The binder covered a patch of strands and loops on AICAR transformylase/IMP cyclohydrolase PurH from Microbacterium, where exposed aromatic side chains and backbone groups lay beside a few charged residues. The binder was a nanobody of 126 residues. All structures here were generated by a model, and the effects on binding were predicted from them, not measured.

Target sequence, possibly a single domain of the protein: MISGALVVAALAGLQVPGAAQASDCRWIFCGTVKNASTSQFSILVGANWSTSAGRPTGVTSTLRPGQSSRDSMKDADGYLLARGVCAWFYGAGGTTQARNYLKGDGGWHKIGDDFAFTLNTYKC

Starting nanobody: QVQLQESGGGLVQAGGSLRLSCAASGSTDSIDATGWYRQAPGKEREFVAGIDTDGITDYADSVKGRFTISRDNAKNTVYLQMNSLKPEDTAVYYCAVRLLSYVPYTYSGERGVAYWGQGTQVTVSS

Here is the predicted structure of the unmutated complex.
């Protein structure tokens, strides 16, 4: 079995641009997670999402209430909420939009490449 | 639904200073972060400096120690103080904002929402 990472790196770094360029995003093009100061629970965040592993493979960090992923990583690519932890957050586009909810399942979930969230955690 | 207006560009001799402003209007409550980017003729647009609503900042290595980004929340305005300017700082400077996202889709292919200003020219003569 030929390793795709070995062959791709040799043939054209472009076929693995995410792995070779995982830190090439700049500021508004990087993913960000903030844990609101009013939250009751911490959030795990991680960099360098691996689709094959279903989780981040780079730096991971615990965000206590009031902390931002920007304090520990350039680009946040995944989040994890523990079972029994829920979160709400406002959507883009206005102050009166309905809140959206996440329910923690104890697993890692990928976020969009240049998405930003402020999560408000609470006990489900 | 966010509009951005840059100002403060111009012609300056090397070693001089300029202060750029980026005034935001419209639905500004959803802004997560503001950044300055620049594009010189024949080059790719590059990051210069950024600030978020918590005051966290970052700078490109080429401008650290010379440029300072700051925010006036009451005026919805972000400033870029540029000191010790060099000819290689000559470029069109753009401000951009990123909005908070309302879904955390993992595989949707969606991009975050950003708005750009029209740019302001900075020219540094030697």
């Amino acid at each position: 079995m030929i390793s795709g990472a070995l062959v791709v790196a040799a043939l054209a770094g472009l076929q693995v641009p995410g792995a070779a360029q995982a830190s090439d995003c700049r500021w508004i093009f990087c993913g960000t997670v903030k844990n609101a100061s009013t939250s009751q629970f911490s959030i795990l965040v991680g960099a360098n999402w691996s689709t094959s592993a279903g989780r981040p493979t780079g730096v991971t960090s615990t965000l206590r209430p009031g902390q931002s992923s920007r304090d520990s990583m350039k680009d946040a690519d995944g989040y994890l909420l523990a079972r029994g932890v829920c979160a709400w957050f406002y959507g883009a586009g206005g102050t009166t939009q309905a809140r959206n909810y996440l329910k923690g399942d104890g697993g890692w979930h990928k976020i969009g490449d240049d998405f930003a969230f402020t999560l408000n955690t609470y006990k489900c | 639904q966010v509009q951005l207006q840059e100002s403060g560009g111009g012609l300056v001799q090397a070693g001089g200073s300029l202060r750029l402003s980026c005034a935001a209007s419209g639905s500004t409550d959803s802004i997560d972060a503001t950044g300055w980017y620049r594009q010189a003729p024949g080059k790719e647009r590059e990051f210069v400096a950024g600030i978020d609503t918590d005051g966290i900042t970052d700078y490109a290595d080429s401008v650290k120690g010379r440029f300072t980004i700051s925010r006036d929340n009451a005026k919805n305005t972000v400033y870029l103080q540029m000191n010790s300017l060099k000819p290689e700082d000559t470029a069109v400077y753009y401000c951009a904002v990123r909005l908070l996202s309302y879904v955390p889709y993992t595989y949707s292919g969606e991009r975050g929402v950003a708005y750009w200003g029209q740019g302001t020219q900075v020219t540094v003569s030697s």

Residues are numbered sequentially along each chain, not by an antibody scheme. The target loop from R26 to F29 met binder A33 and T34 of CDR1 and the framework aromatics Y37, F47 and W116. Target K34 and R70 faced the binder's acidic D32, D52 and D54. CDR3 ran along target D114 to F117 and reached the target loop around A92.

## Mutant 1: L100F+G112I

In CDR3, L100 rested against target A116 and shared a backbone hydrogen bond with target A92, while the backbone of G112 bonded to target D114. Our calculations indicated that L100F+G112I strongly disfavored complex formation, so the starting design was kept.

F100 only grazed the target, and I112 touched target D114 without the hydrogen bond. Binder R98 and S101 each lost a bond to the target backbone. The added bulk may have unseated the loop, though either swap could have been responsible.

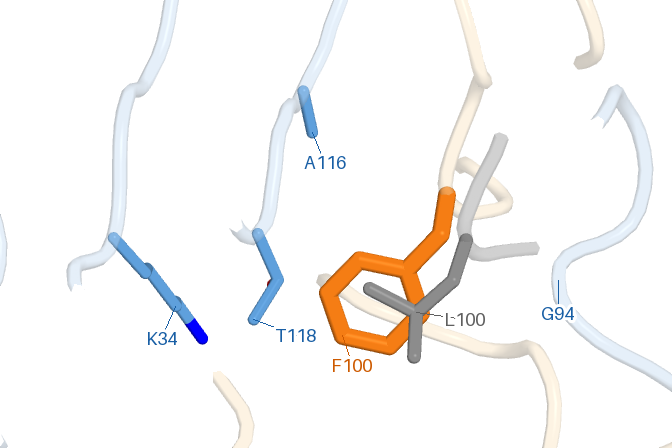
L100F beside target K34, G94, A116 and T118, with the old side chain in gray, the new one in orange and target residues in blue. In every panel, a dashed line is a polar contact in that particular model; the text follows the consensus of the predictions, so the two can differ.

## Mutant 2: L99Y+T106N

Also in CDR3, L99 lightly brushed target A92 and A116, and T106 lay against target K110. Against the target, L99Y+T106N made for a better predicted binder, and it became the best design so far.

Y99 settled onto target A92, whereas N106 had no lasting contact. Binder L100 gained packing with target F117 and binder S30 bonded to target Q97, although binder T53 lost its bond to target K34. The tyrosine ring plausibly reached a surface that leucine could not, but neither swap was tested alone.

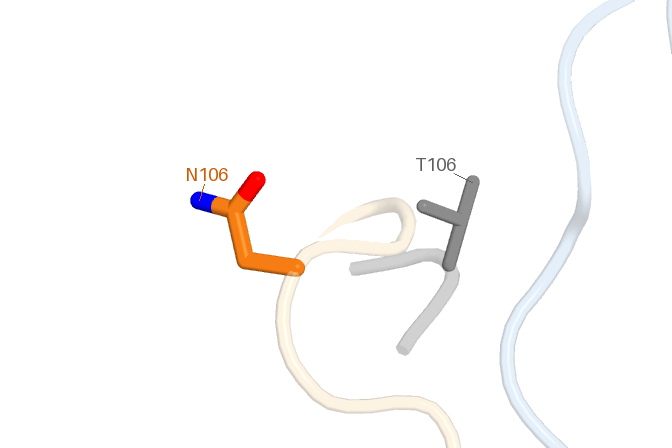
T106N, with the old binder superimposed on the new pose and no target residue near enough to be drawn.

## Mutant 3: Y99I+R111F

The newly introduced Y99 leaned on target A92, and R111, further along CDR3, formed a salt bridge with target D114. Y99I+R111F was worth a look because it severely impaired predicted binding. Neither swap was kept.

The model could not place this mutant reliably, so its contacts were unknown. Phenylalanine cannot replace a salt bridge, and isoleucine has less reach than tyrosine. Either loss may have mattered.

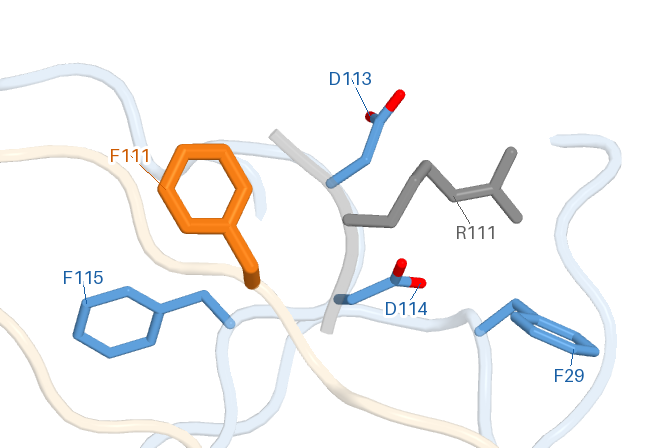
R111F with target F29, D113, D114 and F115.

## Mutant 4: I56D+S101P

I56 of CDR2 touched target R70. S101 of CDR3 nestled against target F115 and F117 and hydrogen bonded to the backbone of target A116 through both its own backbone and its hydroxyl. With I56D+S101P, the binder appeared in the model to bind far less tightly than the best design so far, and the pair was dropped.

No dependable complex emerged. Proline has neither a backbone NH nor a hydroxyl, so it probably disrupted the pairing with target A116, though the aspartate's share was unresolved.

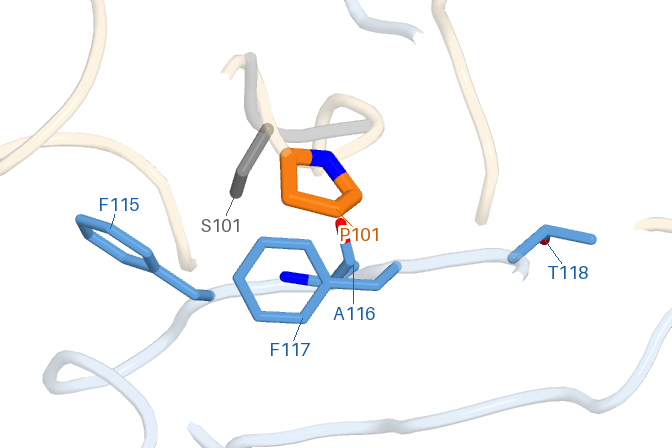
S101P superimposed on the earlier design's pose, beside target F115, A116, F117 and T118.

## Mutant 5: S101Q

This swap changed only S101, the serine bonded to target A116. S101Q rendered the binder much less potent at binding in the calculations, and serine stayed.

Q101 kept the backbone pairing and the contact with target F115, but lost the side-chain hydrogen bond and the contact with target F117. Binder Y99 also left target A92. This suggested a site suited to a short side chain with a hydroxyl close to the backbone.

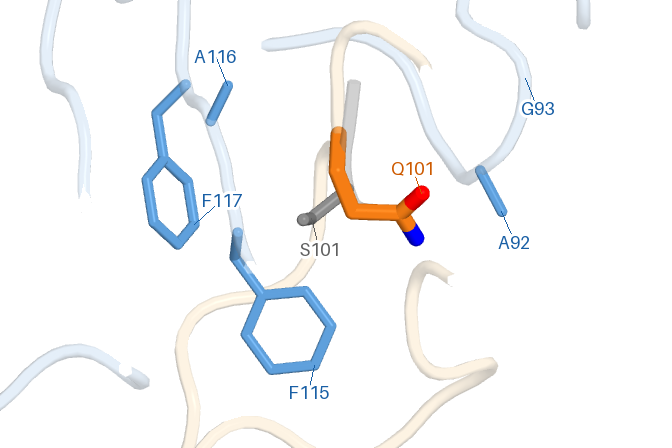
S101Q among target A92, G93, F115, A116 and F117.

## Mutant 6: D54Y+R98F

D54 of CDR2 formed a salt bridge with target K34. R98 of CDR3 hydrogen bonded to target T32 and to the backbone of target I28, C30 and D114. Per the model, binding after D54Y+R98F moved sharply downward from the best design so far, which was retained.

The mutant had no convincing placement. Phenylalanine removed a positive charge near target R70, but it could make none of arginine's hydrogen bonds. Their loss, along with the acid at binder position 54, probably outweighed any relief from repulsion.

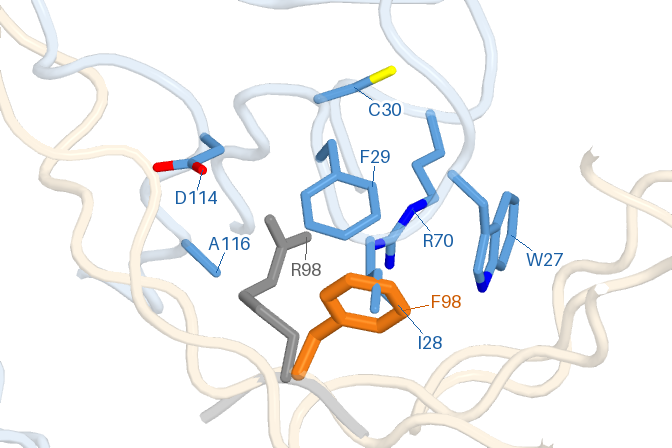
R98F overlaid on the earlier design's pose, with target W27, I28, F29, C30, R70, D114 and A116.

## Mutant 7: D52R+Y99T

D52 of CDR2 paired with both target K34 and R70, while binder Y99 contacted target A92. Our calculations indicated that D52R+Y99T heavily disfavored the complex, and both swaps were discarded.

The binding geometry was left uncertain. Reversing a charge beside two basic target residues would be expected to turn attraction into repulsion, and the shorter T99 may have added to the damage.

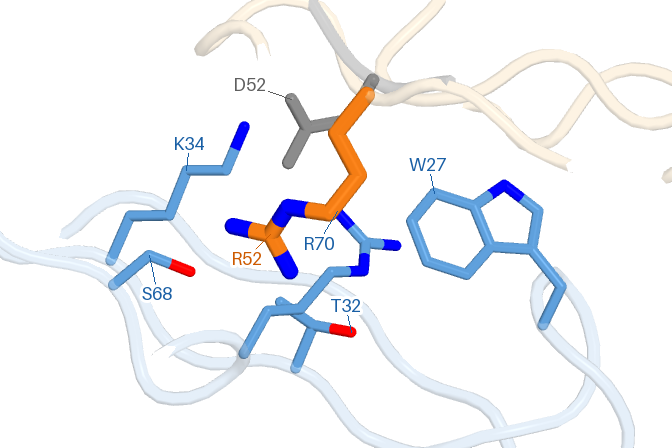
D52R placed on the earlier design's pose, near target W27, T32, K34, S68 and R70.

## Mutant 8: S108I

S108 of CDR3 had no persistent contact with the target. S108I made for a much worse predicted binder and was not carried forward.

I108 only skimmed target F115 and F117, and the nanobody shifted. Binder Y99 lost its packing on target A92, and binder L100 its backbone bond to that residue. Serine may have supported a loop shape that the branched, hydrophobic isoleucine disturbed, so a residue without contacts was not necessarily free to change.

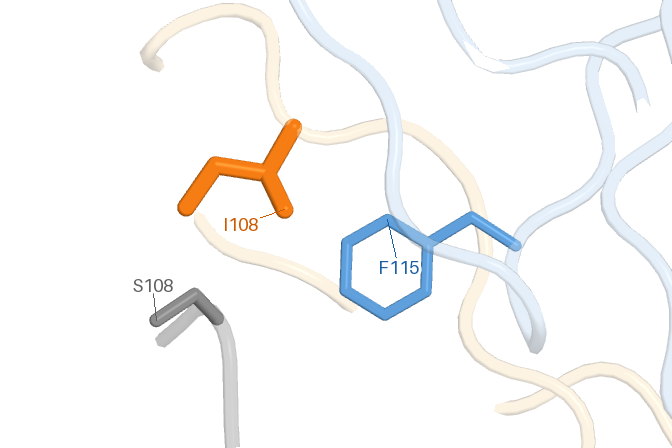
S108I near target F115, with the old binder superimposed on the new pose.

## Mutant 9: R98L+S101A

Binder R98 and S101 both used their side chains to bond to the target backbone, the first at I28, C30 and D114 and the second at A116. R98L+S101A deserved attention because it greatly impaired computed binding. The best design so far stood.

No trustworthy arrangement was found. Neither replacement added bulk, so missing hydrogen bonds seemed a likelier cause than crowding, although the two effects could not be separated.

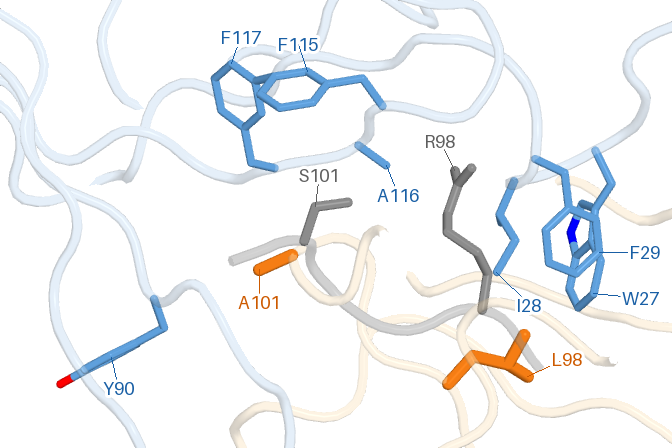
R98L+S101A with target W27, I28, F29, Y90, F115, A116 and F117.

## Mutant 10: L100A

Binder L100 now lay against target A116 and F117, with its backbone bonded to target A92. With L100A, the binder was predicted to hold the target much less tightly, so leucine remained.

A100 made only a faint contact with target A116 and lost the backbone bond. Its neighbors Y99 and Y102 lost their respective links to target A92 and N100. Leucine seemed to fill this space well: alanine was probably too small, and the phenylalanine tried earlier possibly too large.

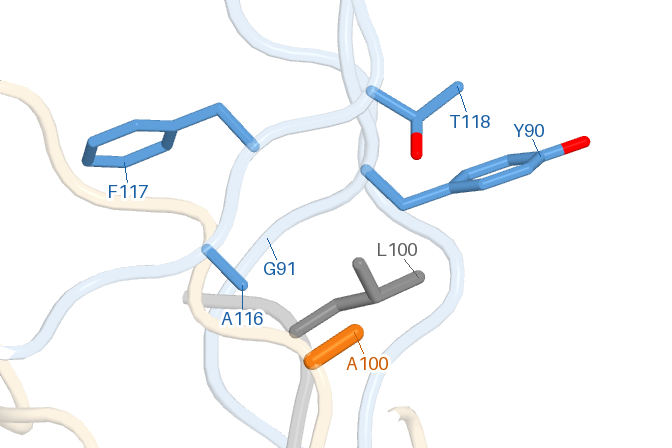
L100A beside target Y90, G91, A116, F117 and T118.

## Mutant 11: T53R+D58E

In CDR2, T53 sat just within reach of target K34, and D58 rested on target W27. T53R+D58E rendered the modelled binder far less potent at binding, and the pair was set aside.

There was no reliable structure to explain why. Arginine may have been repelled by target K34, or the longer glutamate may have fitted poorly against target W27.

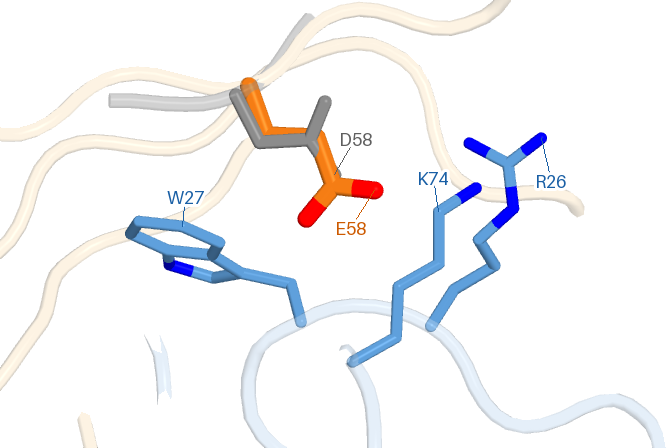
D58E with target R26, W27 and K74.

## Mutant 12: V97T+S101R

In CDR3, V97 grazed target I28, while S101 held the target stretch from F115 to F117. Per the model, binding after V97T+S101R fell steeply relative to the best design so far, and neither swap was adopted.

T97 grazed target I28 as valine had. R101, however, abandoned the serine's partners and paired with target A92, and binder L100 came off target F117. Arginine was probably too long for the serine's site, though a cost from threonine could not be excluded.

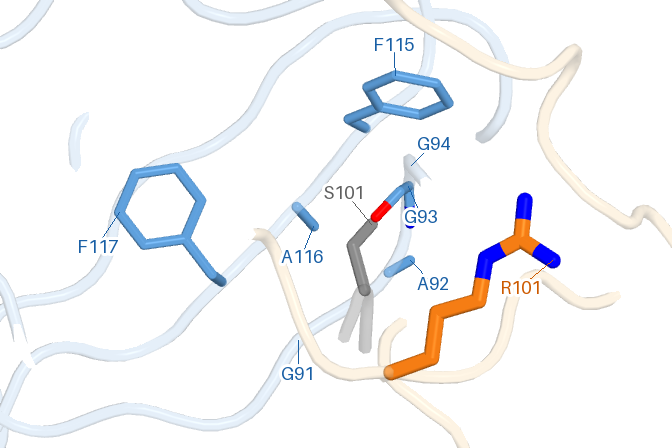
S101R among target G91, A92, G93, G94, F115, A116 and F117.

## Mutant 13: Y99E+Y102P

Binder Y99 touched target A92, while Y102, also in CDR3, covered target G91 and G93 and bonded through its backbone to target N100. Our calculations indicated that Y99E+Y102P disfavored complex formation, and both tyrosines stayed.

E99 found no stable partner, and P102 only brushed target F89, G91 and A92. Binder L100 lost its hold on target A92 and A116. Flat rings may suit this glycine-rich target loop better than an acid or a proline.

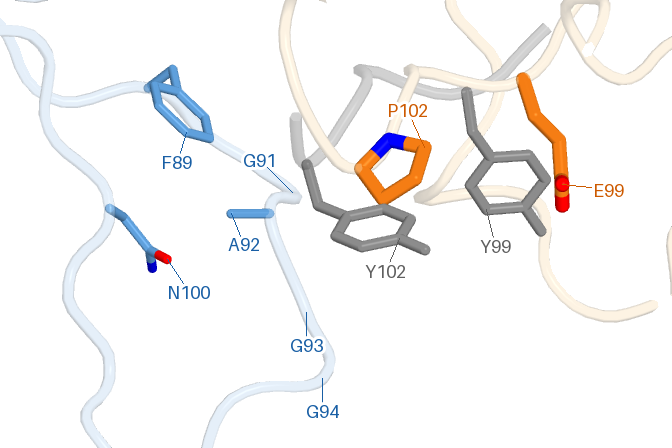
Y99E+Y102P with target F89, G91, A92, G93, G94 and N100.

## Mutant 14: D32E

D32 of CDR1 formed salt bridges with target K34 and R70 and touched target A116. Against the target, D32E made for a better binder in the predictions. It joined L99Y+T106N in the best design so far.

E32 kept the same partners, while a few contacts elsewhere disappeared, including that of binder L100 with target A116. The contacts therefore did not explain the gain. The extra methylene may have let the salt bridges form with less strain.

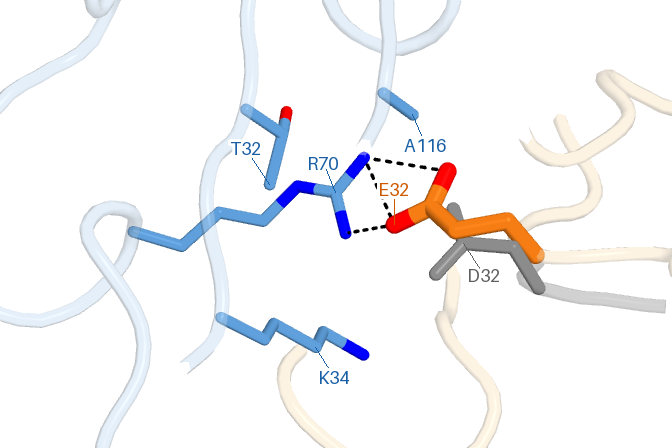
D32E beside target T32, K34, R70 and A116.

## Mutant 15: S101V

Binder S101 still bonded to target A116, between target F115 and F117. S101V was instructive because it badly impaired predicted binding, and it was not kept.

V101 retained only the contact with target F115. The nanobody shifted, and binder R98 and Y99 lost their packing on target A116 and A92, respectively. Valine is compact but branched and has no hydroxyl, which again suggested that the site needed both serine's size and its hydrogen bonding.

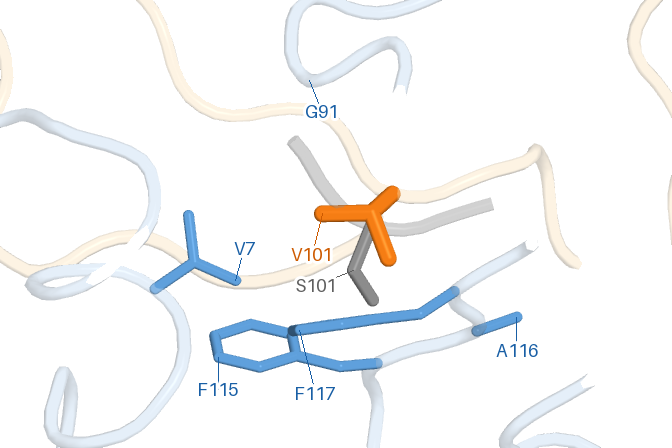
S101V with target V7, G91, F115, A116 and F117.

## What the predictions favored

The best design overall carried D32E+L99Y+T106N and was predicted to bind far better than the starting nanobody, with a confidently modelled interface.

Final sequence: QVQLQESGGGLVQAGGSLRLSCAASGSTDSIEATGWYRQAPGKEREFVAGIDTDGITDYADSVKGRFTISRDNAKNTVYLQMNSLKPEDTAVYYCAVRYLSYVPYNYSGERGVAYWGQGTQVTVSS

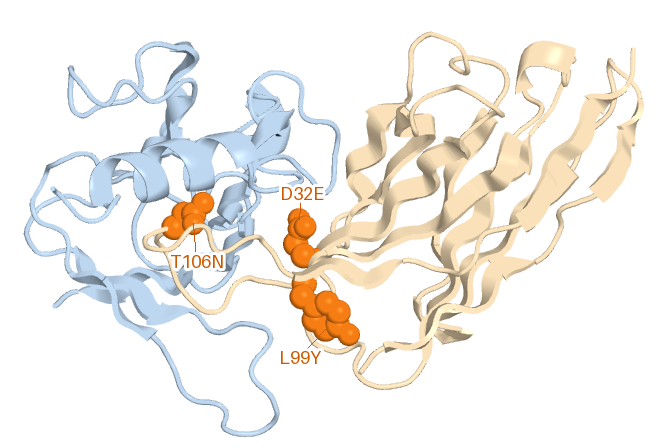
The final complex, with the target in pale blue, the binder in pale orange and the side chains changed by D32E+L99Y+T106N as orange spheres.

The predictions favored acids at binder positions 32, 52 and 54, facing the basic patch of target K34 and R70, with glutamate preferred to aspartate at 32. The framework aromatics Y37, F47 and W116 covered target R26 to F29, though they were never varied. In CDR3, the favored design had arginine at 98 to bond to the target backbone, leucine at 100 to pack against target F117, and serine at 101 to pair with target A116. Tyrosine at 99, lying on target A92, was favored together with asparagine at 106.

The clearest changes to avoid, each tested alone, were enlarging binder S101, trimming L100 to alanine and placing isoleucine at 108. Paired swaps also argued, less directly, against arginine near target K34 and R70, proline at binder position 101 or 102, and hydrophobic replacements for binder R98 or R111.